# Shaping a nanobody against a dehydratase from Thermogymnomonas acidicola

The target, 4a-hydroxytetrahydrobiopterin dehydratase: MRNVDLPGRDWVLVPERIRREFRFSSYEKAREFATRIAELAQKEGHHPDITLSYGRVTVELTTHDEMSVTEKDTGMARKIEELFRNMQQ

The starting nanobody: QVQLQESGGGLVQAGGSLRLSCAASGSISSSNPMGWYRQAPGKQREFVAISINGVGIYAGSVKGRFTISRDNAKNTVYLQMNSLEPEDTAVYYCNVEKGGREYWGQGTQVTVSA

Structure prediction before any mutation:
Amino acid sequence: MRNVDLPGRDWVLVPERIRREFRFSSYEKAREFATRIAELAQKEGHHPDITLSYGRVTVELTTHDEMSVTEKDTGMARKIEELFRNMQQ
Amino acid sequence: QVQLQESGGGLVQAGGSLRLSCAASGSISSSNPMGWYRQAPGKQREFVAISINGVGIYAGSVKGRFTISRDNAKNTVYLQMNSLEPEDTAVYYCNVEKGGREYWGQGTQVTVSA
């Protein structure tokens, strides 16, 4: 059984994946965050599952070929959190 | 300047599938967000899906049922719509963002009958 070192309390471990919801004051800010995650994913070669709703972005991460959470997922989650914090400033 | 042409709409029974296409004229790249919004009668236009840098981003209401894909060589985005429900009935609009501007297609009607 693999140990998973979650990047913080806002990430939820569910079967085969980790998940976090990010909230924003507008659709435009949520869309901007989602598109920046997509840019980060391209750069890092690891692609999260991204759901965009009015004022919310839900991110889920898993390593598909292992059907589990790996350091690729938790590492990406940490970068996404940093991106979120930088956009809040 | 970008011109967008949607196709693939039509009438389909609930549970059925449709595939929408949107071809763009002009210069766009995978880094330009390109995707789909929809508007049902009497409702505001709502987000469906976008493709950017090989990543699909979806509205919660379509996640798991719709898949966006993109052929960058043809400047074309596709929306595969499975398990269609009557609530999916709307005009579907293609959209691309380039240079701080949004470009919109004319729309294609999707009608899902019970």
């Amino acid at each position: 059984m693999r140990n998973v070192d979650l990047p913080g309390r806002d990430w939820v471990l569910v079967p085969e994946r980790i998940r976090r919801e990010f909230r924003f004051s507008s659709y435009e800010k949520a869309r901007e965050f989602a598109t920046r995650i997509a840019e980060l994913a391209q750069k890092e070669g690891h692609h999260p599952d991204i759901t965009l709703s009015y004022g919310r972005v839900t991110v889920e991460l898993t390593t598909h070929d292992e059907m589990s959470v790996t350091e690729k997922d938790t590492g990406m989650a940490r970068k996404i959190e940093e991106l979120f914090r930088n956009m809040q400033q | 300047q970008v011109q967008l042409q949607e196709s693939g709409g039509g009438l389909v029974q609930a549970g059925g599938s449709l595939r929408l296409s949107c071809a763009a004229s002009g210069s766009i790249s995978s880094s330009n967000p390109m995707g789909w919004y929809r508007q049902a009668p009497g409702k505001q236009r709502e987000f469906v899906a976008i493709s950017i840098n090989g990543v699909g981003i979806y509205a919660g209401s379509v996640k798991g049922r719709f898949t966006i894909s993109r052929d960058n060589a043809k400047n074309t985005v596709y929306l595969q719509m499975n398990s269609l429900e009557p609530e999916d009935t709307a005009v579907y609009y293609c959209n691309v963002e380039k240079g701080g501007r949004e470009y919109w297609g004319q729309g294609t009607q999707v009608t899902v009958s019970a």

The site combined a helical face of the target, running from Y27 to Q42, a loop containing H47, and a strand from D49 to S53. The nanobody's CDR2 lay against the helix and paired with the strand, backbone to backbone. Its framework residues Y37 and F47 met target Y27, its K63 reached target D49 and E60, and E97 in CDR3 formed a salt bridge with target R31. Numbering is sequential along each chain and follows no antibody scheme.

Every structure and binding outcome here came from a prediction model, and none was measured. At each step, a script mutated the best design so far.

## Around the target's R31

The first step, P33N in CDR1, gave a variant that, modelled with the target, seemed a weaker binder than the starting design. P33 had only grazed target R31, and asparagine made no lasting contact. So small a loss explains little, though proline's rigid ring may have helped hold the loop in shape.

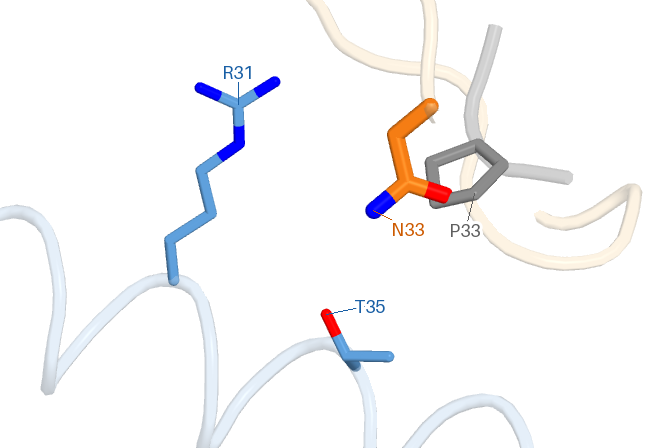
P33N near target R31 and T35, with the old side chain in gray, the new one in orange and target residues in blue. Throughout, dashed lines are the polar contacts of just the one model drawn; the discussion ignores those that don't recur across predictions.

The N95L variant also looked like a worse binder in the model. At this CDR3 position, both asparagine and leucine just brushed target R31, while the nanobody's I52 lost its hold on target T35. The greasier side chain gained no contact and may have disturbed its surroundings.

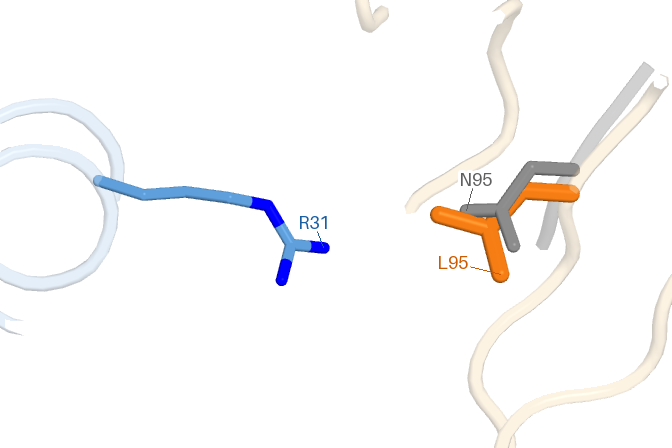
N95L beside target R31.

## CDR2 and the helix

I52W/I57W was predicted to be a major setback. I52 had rested on target T35, and I57 had sat among A34, T35, I50 and L52, between the target's helix and strand. With the tryptophans, the model could not place the nanobody reliably. Crowding is a plausible cause, but neither mutation can be blamed individually.

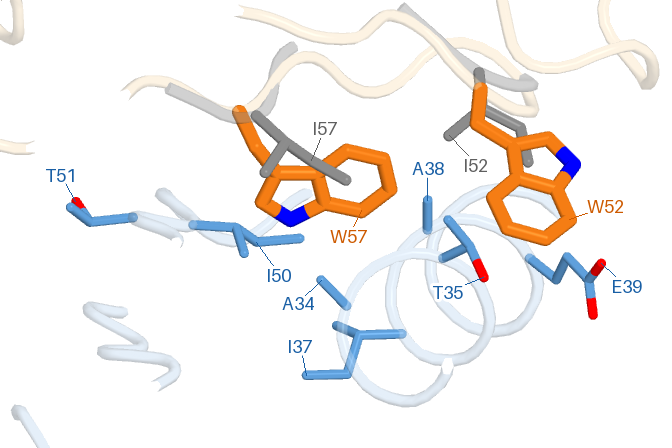
I52W/I57W laid onto the earlier design's pose, with target A34, T35, A38, E39 and I50 among the residues drawn.

The computed verdict on N53R was essentially unchanged binding. Asparagine had leaned on target Q42, and arginine leaned on E39 instead, without forming a salt bridge to it. One contact had apparently been traded for another of similar worth, and the starting design stayed in place.

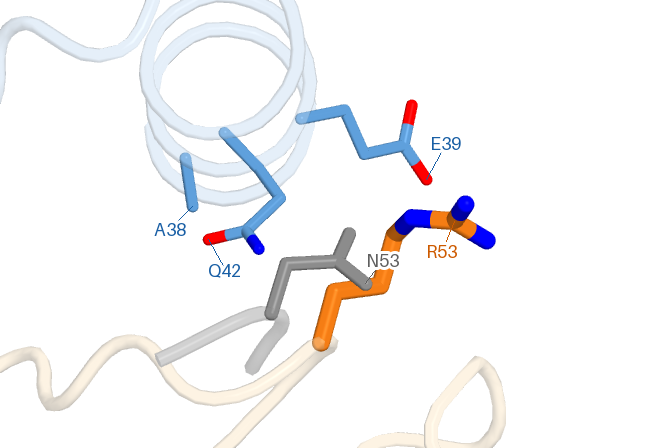
N53R beside target A38, E39 and Q42.

Per the model, V55I/N95L probably impaired recognition of the target severely. V55 had nestled against target A38 and H47, and N95 had skimmed R31, but the variant had no dependable pose. N95L alone had done less harm, which suggests that even one extra carbon at position 55 was hard to accommodate, at least in this combination.

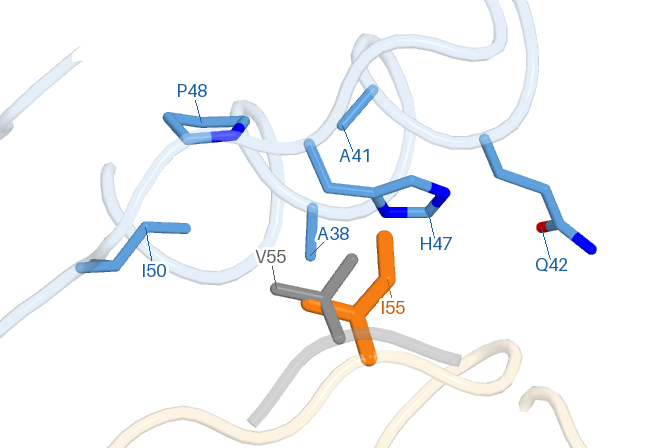
V55I among target A38, A41, Q42, H47, P48 and I50.

The binder bearing V55P/E102G was expected to engage the target less tightly than the starting design. Again the pose was uncertain. Proline removes a backbone NH and restricts the chain where valine had fitted against target A38 and H47, while glycine removes an acid from the fringe of target R31. Either could have mattered.

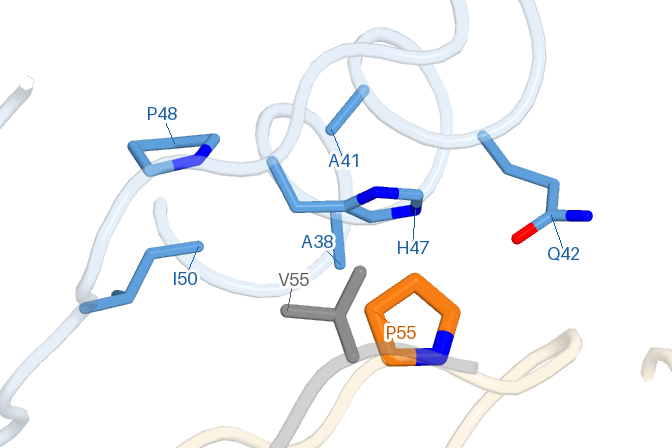
V55P, with target A38, H47 and I50 and their neighbors.

Next came N53Y/G56R, and the modelled complex pointed to a stronger binder. Where asparagine had reached only target Q42, tyrosine spread across A38, E39 and Q42, and its backbone hydrogen-bonded to H47. R56, like the glycine before it, hardly met target I50, but neighboring V55 now settled against that residue.

In exchange, the nanobody's Y37 and F47 let go of target Y27, and I52 eased off T35. The broad ring lying on the helix is a tempting explanation for the gain, although the two mutations arrived together. Both were carried forward in the new best design so far.

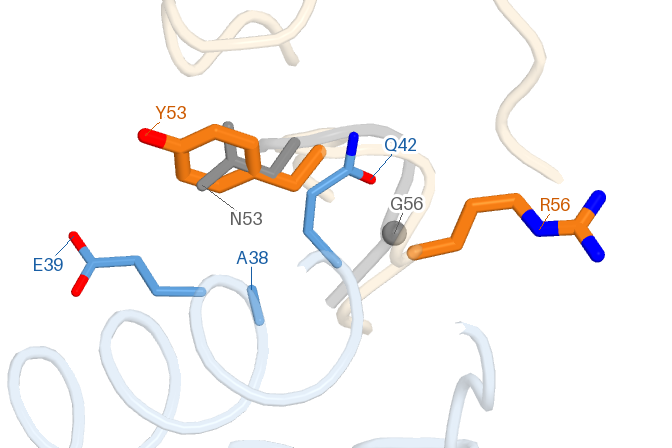
N53Y/G56R, shown with target A38, E39 and Q42.

The Y53D variant looked like a far worse binder in the model than the best design so far. Aspartate kept the contact with target Q42 and the backbone bond to H47, but lost A38 and E39. It also brought a negative charge near E39, which may have added to the cost. Renewed framework contacts, from Y37 to target R31 and from F47 to target Y27, did not compensate.

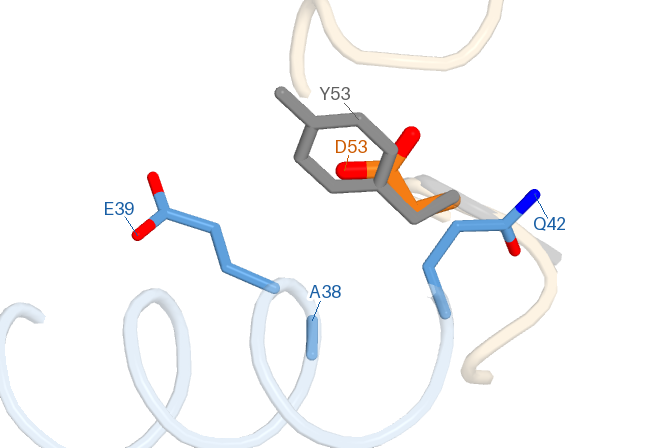
Y53D beside target A38, E39 and Q42.

Y53T was likewise predicted to be a large setback. Threonine kept target Q42 and H47 and even hydrogen-bonded to the backbone of A38, but it gave up the ring's packing on A38 and E39. Since threonine is neutral, charge alone could not explain both failures. Covering this stretch of helix seemed to be worth more than an added hydrogen bond.

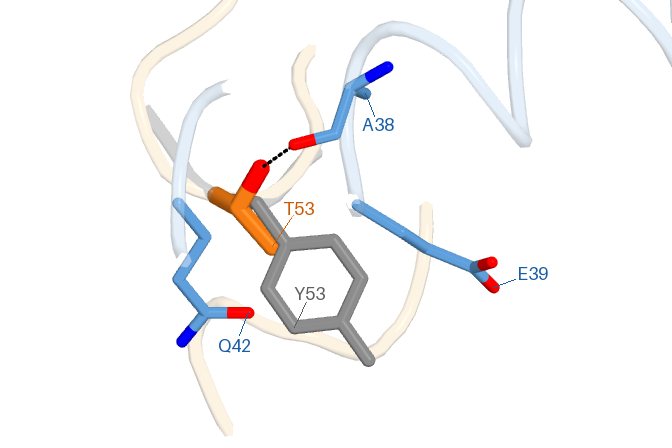
Y53T beside target A38, E39 and Q42.

For I52P/Y53R, the computed verdict was sharply reduced binding, with no trustworthy pose to inspect. I52 had by now been only lightly touching target T35 and A38, but proline could have bent the loop there. Arginine had earlier done no better than asparagine at position 53, so losing the ring's contacts with target A38, E39 and Q42 may also have hurt.

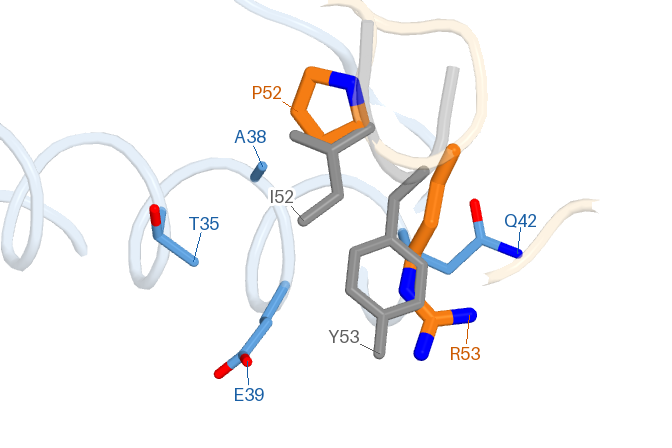
I52P/Y53R laid onto the earlier design's pose, near target T35, A38, E39 and Q42.

## The strand edge and its neighbors

Per the model, Y58H probably enhanced recognition of the target. Histidine made the same backbone hydrogen bonds to target I50 and L52 as tyrosine had. The differences lay nearby: the nanobody's R56 joined the backbone pairing at target I50, while its K63 lost a hydrogen bond to target T51 and came close to the similarly charged R19.

The smaller ring may have let CDR2 lie more fully along the strand, outweighing that awkward meeting of charges. Y58H was kept, joining N53Y/G56R in the best design so far.

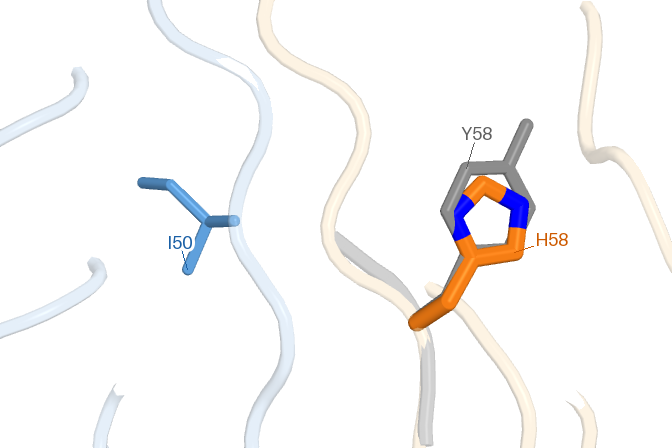
Y58H beside target I50.

The binder bearing I57L/H58M was expected to engage the target less tightly than the best design so far. Leucine touched target A34, I50 and L52 just as isoleucine had, and methionine preserved the backbone pairing at position 58. However, R56 lost its backbone bond to target I50, even as F47 regained target Y27 and K63 regained T51. The shorter pairing may explain the drop, though either mutation could have caused it.

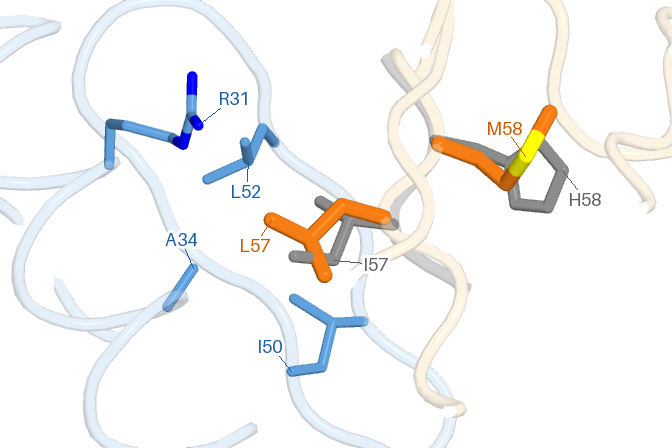
I57L/H58M with target R31, A34, I50 and L52.

The Y53F variant, modelled in the complex, seemed no different as a binder. Phenylalanine reproduced tyrosine's packing on target A38, E39 and Q42, along with the backbone bond to H47. This suggests that the ring did the work and the hydroxyl added little. With nothing gained, tyrosine stayed.

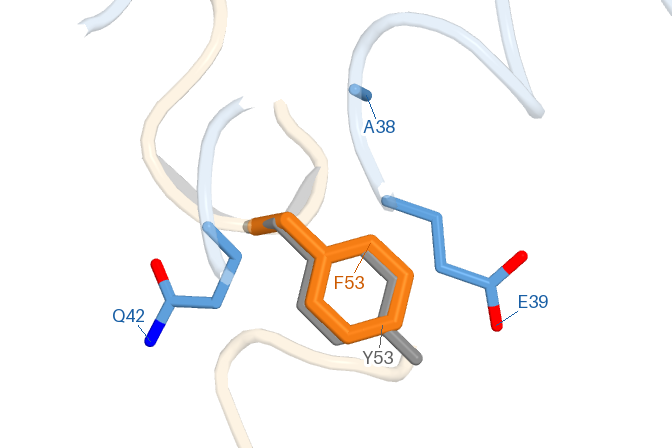
Y53F beside target A38, E39 and Q42.

The H58E variant looked like a worse binder in the prediction. Glutamate kept the backbone bonds to target I50 and L52, and the nanobody's K63 was no longer close to target R19, which ought to have helped. The contacts do not account for this result, but they do warn that intact strand pairing was not enough.

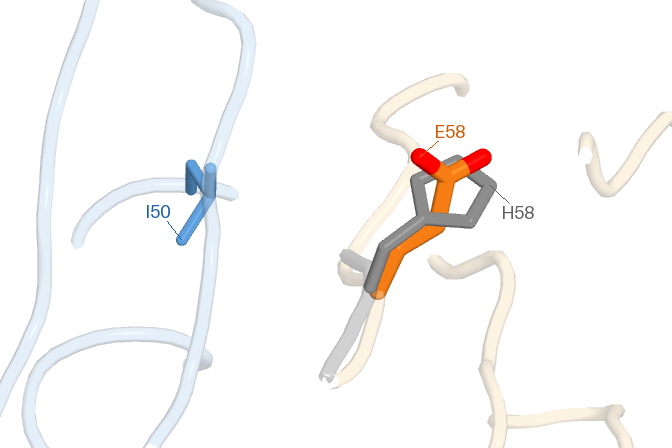
H58E beside target I50.

H58Y/E97R was likely a severe setback, according to the model. E97 had paired with target R31, whereas arginine put a like charge beside R31 and found a salt bridge with E28 instead. Tyrosine kept the backbone pairing at position 58, but R56 lost both its backbone bond to target I50 and a salt bridge it had been making with D49.

Contacts with target Y27 and T51 returned without rescuing the design. Undoing the helpful histidine presumably cost something, so the charge reversal cannot take all the blame.

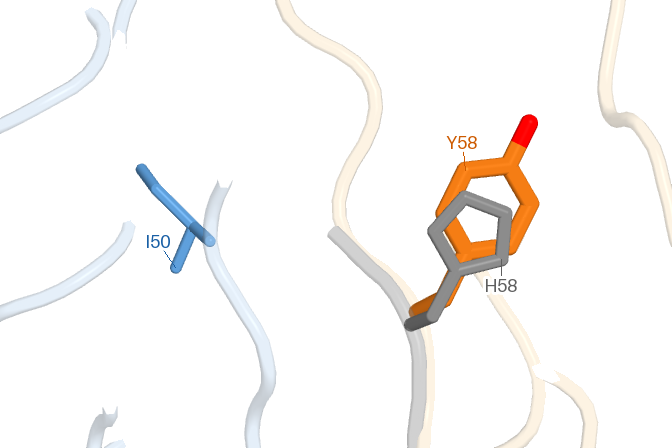
H58Y, one of this step's mutations, beside target I50.

The computed verdict on Y53F/H58F was greatly reduced binding. F53 still covered target A38, E39 and Q42 but lost the backbone bond to H47. F58 held the strand pairing, yet R56 again parted from target D49 and I50. Because Y53F alone had been harmless, suspicion falls on the larger ring at position 58, or on the combination.

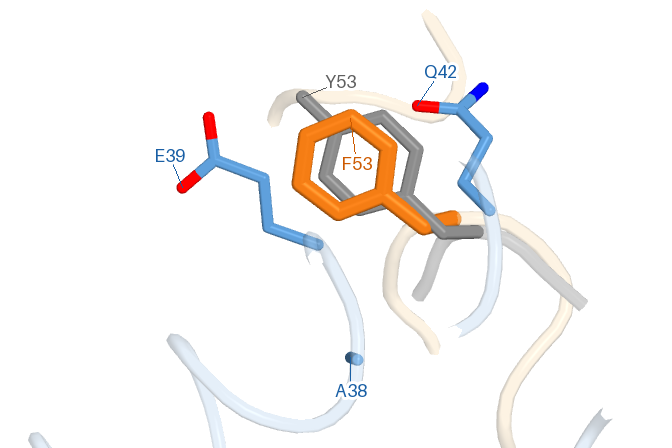
Y53F, one of this step's mutations, beside target A38, E39 and Q42.

Per the model, I57M/H58Y probably impaired recognition of the target. Methionine reached target A34 and I50 but missed L52, which isoleucine had touched. Y58 kept its own backbone bonds, while R56 once more lost target D49 and I50. Returning to tyrosine could explain the decline on its own, so methionine's share is unclear.

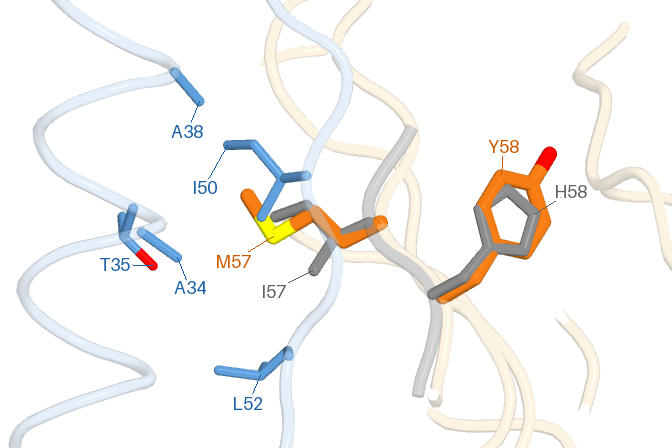
I57M/H58Y with target A34, T35, A38, I50 and L52.

## The whole interface

The best design overall carried N53Y/G56R/Y58H. It was predicted to bind far better than the starting nanobody, with moderate confidence in the modelled interface.

Its sequence: QVQLQESGGGLVQAGGSLRLSCAASGSISSSNPMGWYRQAPGKQREFVAISIYGVRIHAGSVKGRFTISRDNAKNTVYLQMNSLEPEDTAVYYCNVEKGGREYWGQGTQVTVSA

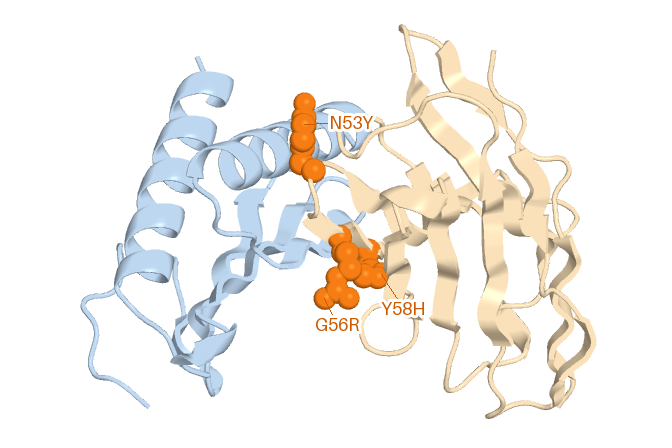
The final complex, with the target in pale blue, the nanobody in pale orange and the side chains that differ from the start as orange spheres.

## What this target wants

The predictions favor a CDR2 that covers the target's helix while pairing with its strand. Nanobody position 53 did best with an aromatic ring, tyrosine or phenylalanine, across target A38, E39 and Q42. Short polar replacements for that ring fared badly.

Along the strand, the predictions favor histidine at nanobody position 58, with the backbones of residues 56, 58 and 60 bonded to target I50 and L52. Tyrosine and glutamate did worse there, as did variants containing methionine or phenylalanine. R56 supplied a salt bridge to target D49, although its contribution was never isolated.

Compact, branched hydrophobic residues appear to suit the space between helix and strand, with the nanobody's V55 against target A38, H47 and I50, and its I57 against A34, I50 and L52. No variant altered at either position improved, though each carried a second mutation. Farther out, the favored design kept E97 opposite target R31, K63 opposite target E60, and the original P33 and N95.

The predictions argue against added bulk at nanobody positions 52, 55 and 57, proline at 52 or 55, and a positive charge facing target R31, though all were tried only in combination. Contact with target Y27 appeared dispensable, since the final design did without it and several weaker variants had it.